The target is subunit III of a cbb3-type cytochrome c oxidase, a respiratory enzyme, from Gammaproteobacteria. Its binding site spans helices and loops and mixes aromatic side chains with positively charged ones.

Target sequence: MPRLFVRRALFGATLLLTTAAGAAVDGPALYKEHCAKCHAETGQADNWRGYLYFARNFTSPAWQKKMSDNDILEQINDGPRIMPPFRDTLNSEQKAALIKVIRGFGGR

The starting design is a four-helix minibinder of 89 residues: MKKFTKEEKEKLIKLMEKELENPLNEPDEEFDKELKELFKNFSDDDKEELVDVYDEYLEESGIDIDEENAEERQQLNEIMLEFAEKHLQ

Here is the predicted structure of the unmutated complex.
Amino acid sequence: MPRLFVRRALFGATLLLTTAAGAAVDGPALYKEHCAKCHAETGQADNWRGYLYFARNFTSPAWQKKMSDNDILEQINDGPRIMPPFRDTLNSEQKAALIKVIRGFGGR
Amino acid sequence: MKKFTKEEKEKLIKLMEKELENPLNEPDEEFDKELKELFKNFSDDDKEELVDVYDEYLEESGIDIDEENAEERQQLNEIMLEFAEKHLQ
């Protein structure tokens, strides 16, 4: 039945996999995998890619105050400039976990 | 916005060009050191403002870049160099 399951796999077959992962979405690991190469593990964007590509410093209080959670979500979805778009590669729980990590750099 | 001197801008542009020629290679320690030296006097607020100005410049250019598309990546590279040339000094 794998071909029938694949053909009948709702868009939500990917969502059903989240039940196994949904118990333990690891925001810090997602950040390290997808964001840290440009934003640094510290969120300071003080590595060479952060300087060269003008990456945001997430520890900036002004930036943290300026950006709503929805604004951050749209940045993650759309991938401005050279930043990769994650709209279709991460699910909503993973994006929410990333927003929490990003807020944590501002002391939240 | 905090600006570079002419010499600092020219050095930054050369570093950008070097990276853009070999984007798959990890830069050496000297490349990293030179970039950090160029930005040593930029405060966090200075860098935040620079990023805001660059974002606005890109938005006004109307470019929608897919970084996996080699031609569109080249367009972004050209805009980055143009921004540096016109706005960082």

The target's Trp48, Tyr51, Leu52, Tyr53 and Phe54 offer a largely hydrophobic surface, while its Arg56, Lys66 and Arg81 form salt bridges with the binder's third helix. None of these binders has been made or assayed, so all structures and outcomes are computed. Each mutant is built from, and compared with, the best design so far, called the working design.

The first mutant combines K47F and D55Y in helix 3. Binder Lys47 lies against target Tyr51 and hydrogen bonds to the backbone of Ala45 and Gly50, while binder Asp55 pairs with target Arg56 and Arg81. The result is a poorer predicted binder that cannot be placed reliably on the target. Losing either set of polar contacts could be responsible.

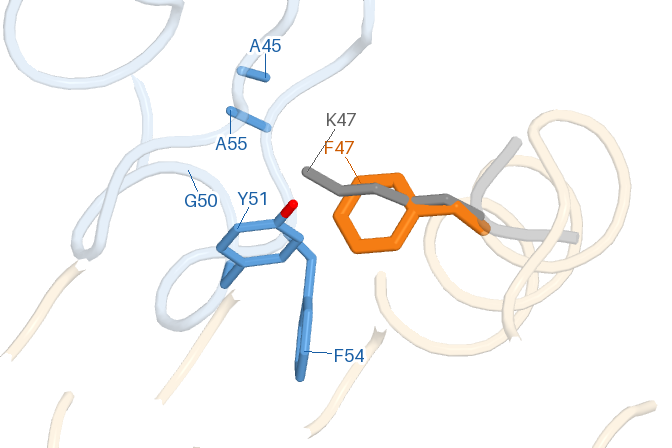
K47F near target Ala45, Gly50 and Tyr51, with the old side chain gray, the new one orange and target residues blue. The close-ups each come from a single predicted structure, whose polar contacts are dashed; the text goes by what most predictions agree on, which may be fewer bonds.

Next, K47L replaces the same lysine, and E26Y replaces a loop glutamate that grazes target Trp48 and Arg49. Predicted binding is far poorer, and the model settles on no dependable arrangement. Leucine cannot supply the lysine's side-chain hydrogen bonds, though the loop change may share the blame.

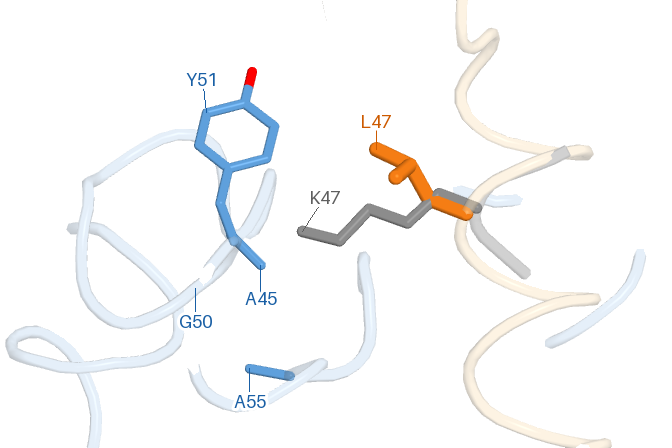
K47L laid onto the earlier design's pose, beside target Ala45, Gly50 and Tyr51.

F39L alters a helix 2 phenylalanine that rests against target Tyr51. This change alone gives a far poorer predicted binder, with no trustworthy model of the complex. Leucine is also hydrophobic, so the position probably depends on the reach or flat face of the ring.

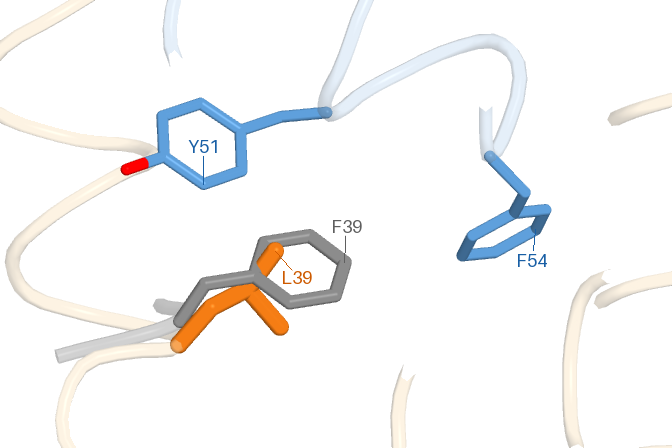
F39L beside target Tyr51 and Phe54.

K47V returns to the lysine that bonds to the target backbone, together with I65R at a loop residue that skims target Arg81. The pair makes a far poorer predicted binder whose placement is uncertain. All three hydrophobic replacements of Lys47 accompany a loss, suggesting that its amino group matters in the starting design, but none is tested alone.

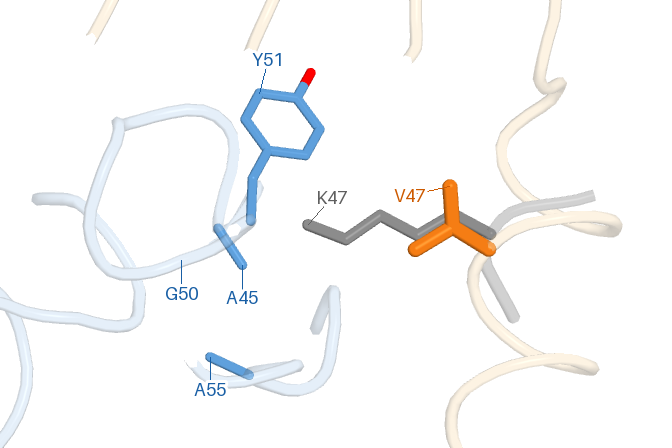
K47V beside target Ala45, Gly50 and Tyr51.

Another mutant joins F39L to F83D, replacing the binder rings that meet target Tyr51 and Phe54, respectively. It is a far poorer predicted binder, and its contacts cannot be assigned. A carboxylate should suit the aromatic surface badly, but F39L already causes a large loss, so the cost of F83D is unknown.

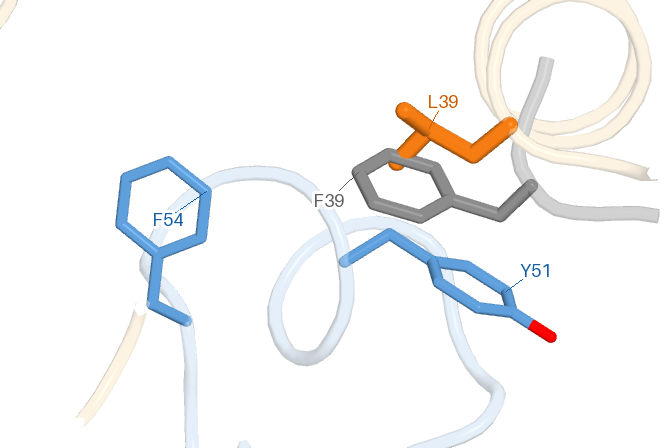
F39L laid onto the earlier design's pose, with target Tyr51 and Phe54.

E19A and V51A shorten two side chains. Glu19 in helix 1 touches target Trp48, Leu52 and Tyr53, hydrogen bonding to the tyrosine, and Val51 in helix 3 touches target Phe54 and Arg56. This mutant is a better predicted binder and becomes the working design. Ala19 retains contact with Trp48, and Ala51 with Arg56. Binder Leu20 now reaches target Tyr53 and binder Glu67 pairs with target Arg49, although Lys47 loses its bond to target Ala45. Smaller residues may let the surfaces settle differently, but neither change can be credited separately.

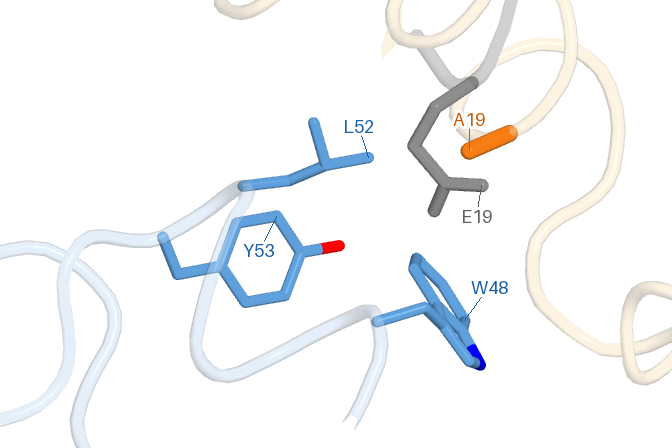
E19A with target Trp48, Leu52 and Tyr53.

In helix 3, D52Y replaces an aspartate that forms a salt bridge with target Arg56. A poorer predicted binder results. The tyrosine finds no lasting partner, and contacts gained elsewhere apparently fail to make up for the missing charge pair.

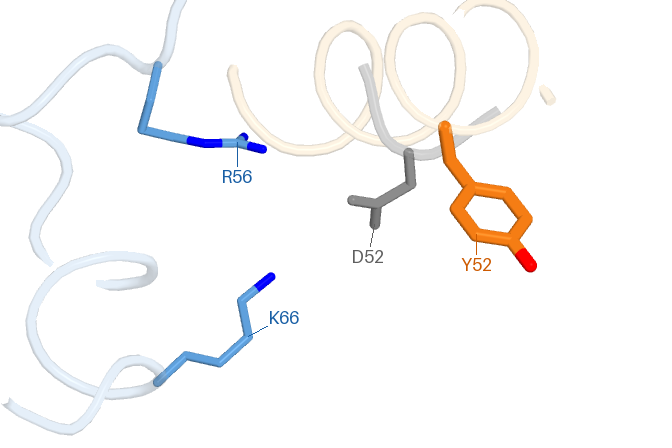
D52Y with target Arg56 and Lys66.

E48D shortens a helix 3 glutamate that pairs with target Arg56 and Lys66 and leans on Trp63, while N69S alters a loop residue with no stable target contact. Together they give a poorer predicted binder. Asp48 keeps both salt bridges and adds a backbone hydrogen bond with Arg56, but loses Trp63. Glutamate's extra carbon may therefore be useful, though an effect of N69S cannot be excluded.

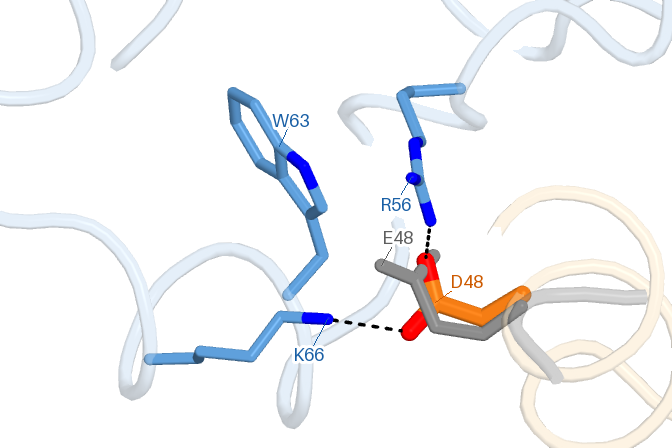
E48D with target Arg56, Trp63 and Lys66.

A51Q lengthens the binder alanine that touches target Arg56. The mutant is a poorer predicted binder, even though glutamine hydrogen bonds to Arg56 and the backbone of target Phe54. Binder Leu20 loses target Tyr53, hinting that bulk at position 51 disturbs the fit elsewhere. Added hydrogen bonds do not guarantee a gain.

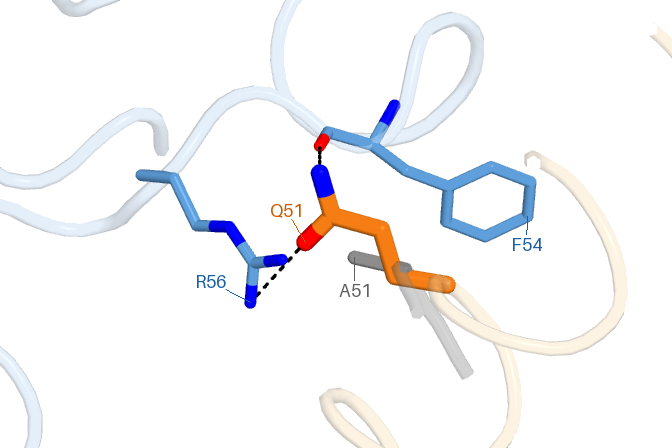
A51Q with target Phe54 and Arg56.

L24K changes a binder loop leucine that has no persistent contact with the target. It yields a better predicted binder and is carried forward. The lysine has no regular partner either, so contacts do not explain the gain. A charged residue may simply suit this loop better.

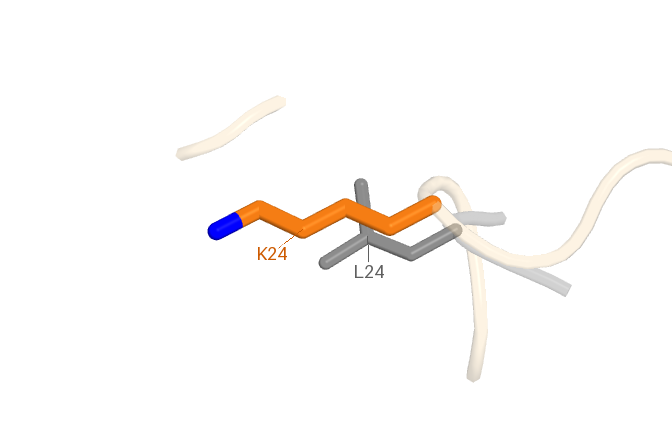
L24K, with no target residue near enough to draw.

The next mutant carries A19D and Y54W. Binder Ala19 touches target Trp48, and Tyr54 in helix 3 touches target Phe54. Predicted binding is about the same, and neither change is kept. Trp54 adds contact with target Ile82 and a hydrogen bond to the backbone of Tyr53, while Asp19 only brushes Trp48. A gain and a loss may cancel, or both changes may be neutral.

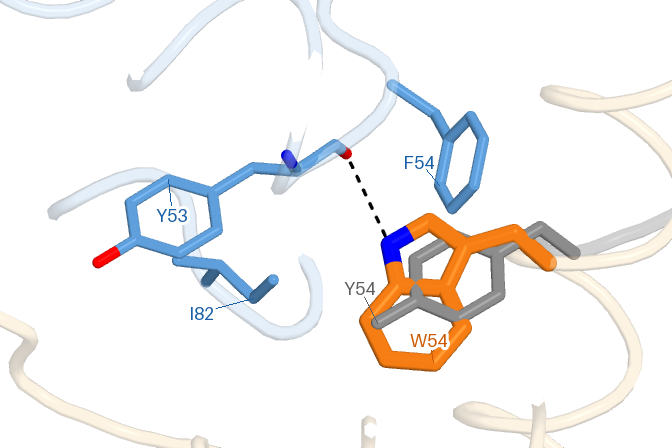
Y54W with target Tyr53, Phe54 and Ile82.

E26Y is now paired with F39W. Binder Glu26 lies at the fringe of target Trp48, and binder Phe39 sits against target Tyr51 and Phe54. This is a poorer predicted binder. Tyr26 packs against Trp48 and Trp39 keeps both aromatic partners, but binder Asp32 loses target Asn47. The larger ring may fit less well, though the contacts give no clear cause.

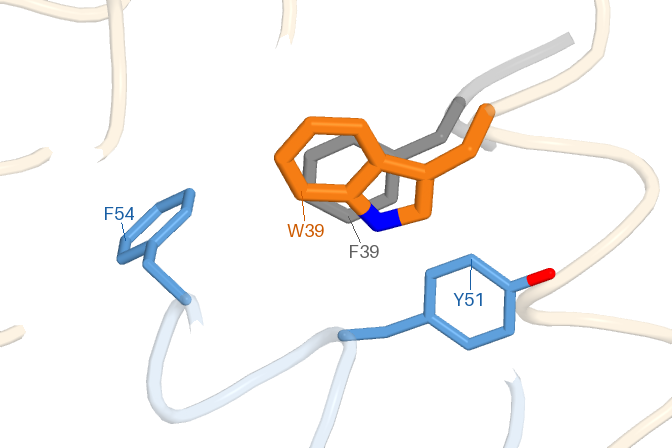
F39W with target Tyr51 and Phe54.

D44K reverses the charge of a helix 3 residue in only glancing contact with target Asn57. The mutant is a far poorer predicted binder with no reliable docking arrangement. Lysine may be repelled by this basic site, or may destabilize the start of the helix, where acidic residues are generally favorable.

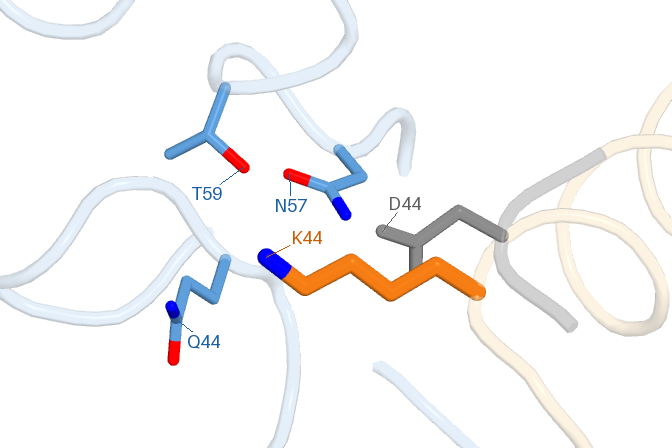
D44K with target Gln44, Asn57 and Thr59.

F31L and Y54F trim two aromatic residues: Phe31 in helix 2, which contacts target Trp48, and binder Tyr54, which contacts target Phe54. The outcome is a better predicted binder, and both changes enter the working design. Each new residue keeps its partner, and binder Phe54 also reaches target Ile82. Binder Pro23 gains contact with Trp48, and binder Asn25 hydrogen bonds to target Lys37. Dropping the hydroxyl may suit the nonpolar surroundings, or the smaller leucine may let the nearby loop approach.

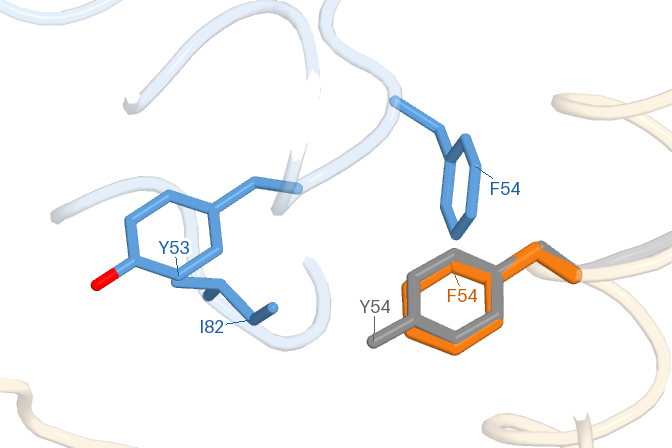
Y54F with target Tyr53, Phe54 and Ile82.

E67S replaces a loop glutamate that pairs with target Arg49 and lies against Tyr53. Predicted binding is poorer. Serine holds neither contact, presumably because it lacks both the charge and the length.

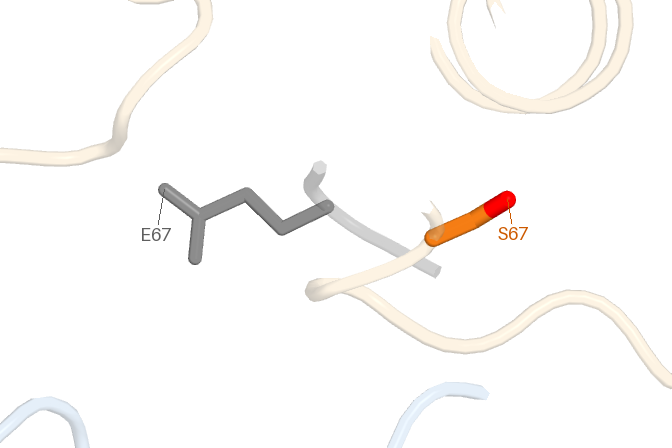
E67S with the old binder laid onto the new pose and no target residue near enough to draw.

D64E extends a loop aspartate that hydrogen bonds to the backbone of target Arg81. The mutant is a comparable predicted binder, so the working design stands. Glu64 scarcely meets Arg81, a loss perhaps offset by a salt bridge between binder Glu67 and target Lys37.

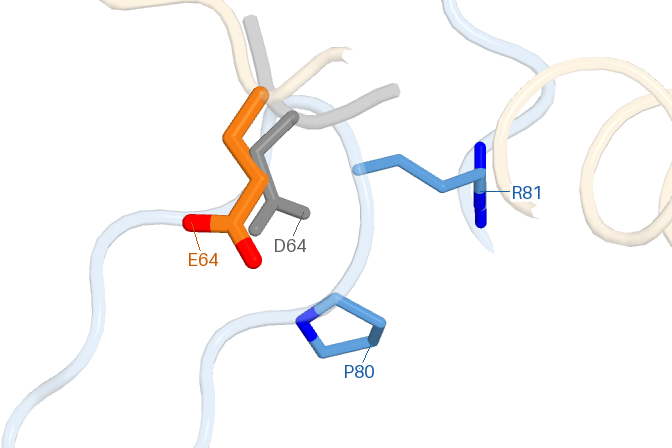
D64E with target Pro80 and Arg81.

In helix 2, K36I replaces a lysine that packs against target Tyr51. This makes a poorer predicted binder. Isoleucine still touches Tyr51, so the contacts leave the result unexplained, although a flexible, charged chain may suit the position better than a branched one.

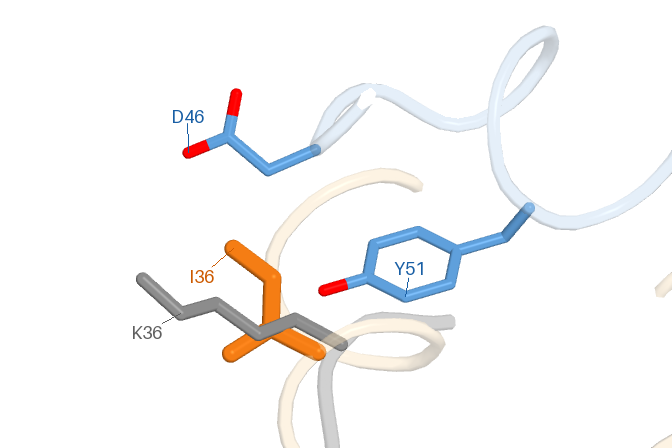
K36I with target Asp46 and Tyr51.

The best design overall carries E19A, L24K, F31L, V51A and Y54F. It is a far better predicted binder than the starting design, and its interface is modelled with confidence.

Final sequence: MKKFTKEEKEKLIKLMEKALENPKNEPDEELDKELKELFKNFSDDDKEELADVFDEYLEESGIDIDEENAEERQQLNEIMLEFAEKHLQ

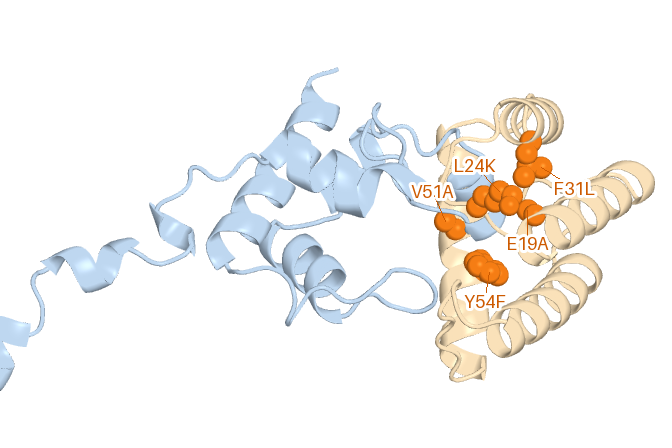
The final complex, with the target pale blue, the binder pale orange and side chains that differ from the start as orange spheres.

The predictions favor a binder that covers the target's aromatic surface with hydrophobic residues of well-matched size. Phenylalanine at binder position 39, against target Tyr51 and Phe54, is the clearest case, and leucine is a poor substitute. Alanines at 19 and 51 are favored as a pair, as are leucine at 31 and phenylalanine at 54. Positions 19 and 31 meet target Trp48, while 51 and 54 meet target Phe54.

Around that surface, the predictions favor acidic binder residues: Glu48, Asp52 and Asp55 facing the target's Arg56, Lys66 and Arg81, Glu67 facing Arg49, and Asp44 beside Asn57. Lysine is preferred at binder positions 24 and 36 and is prudent to keep at 47. The changes to avoid are those that remove the salt bridges, put a positive charge at 44, or add bulk at 51, even when the larger residue makes more contacts.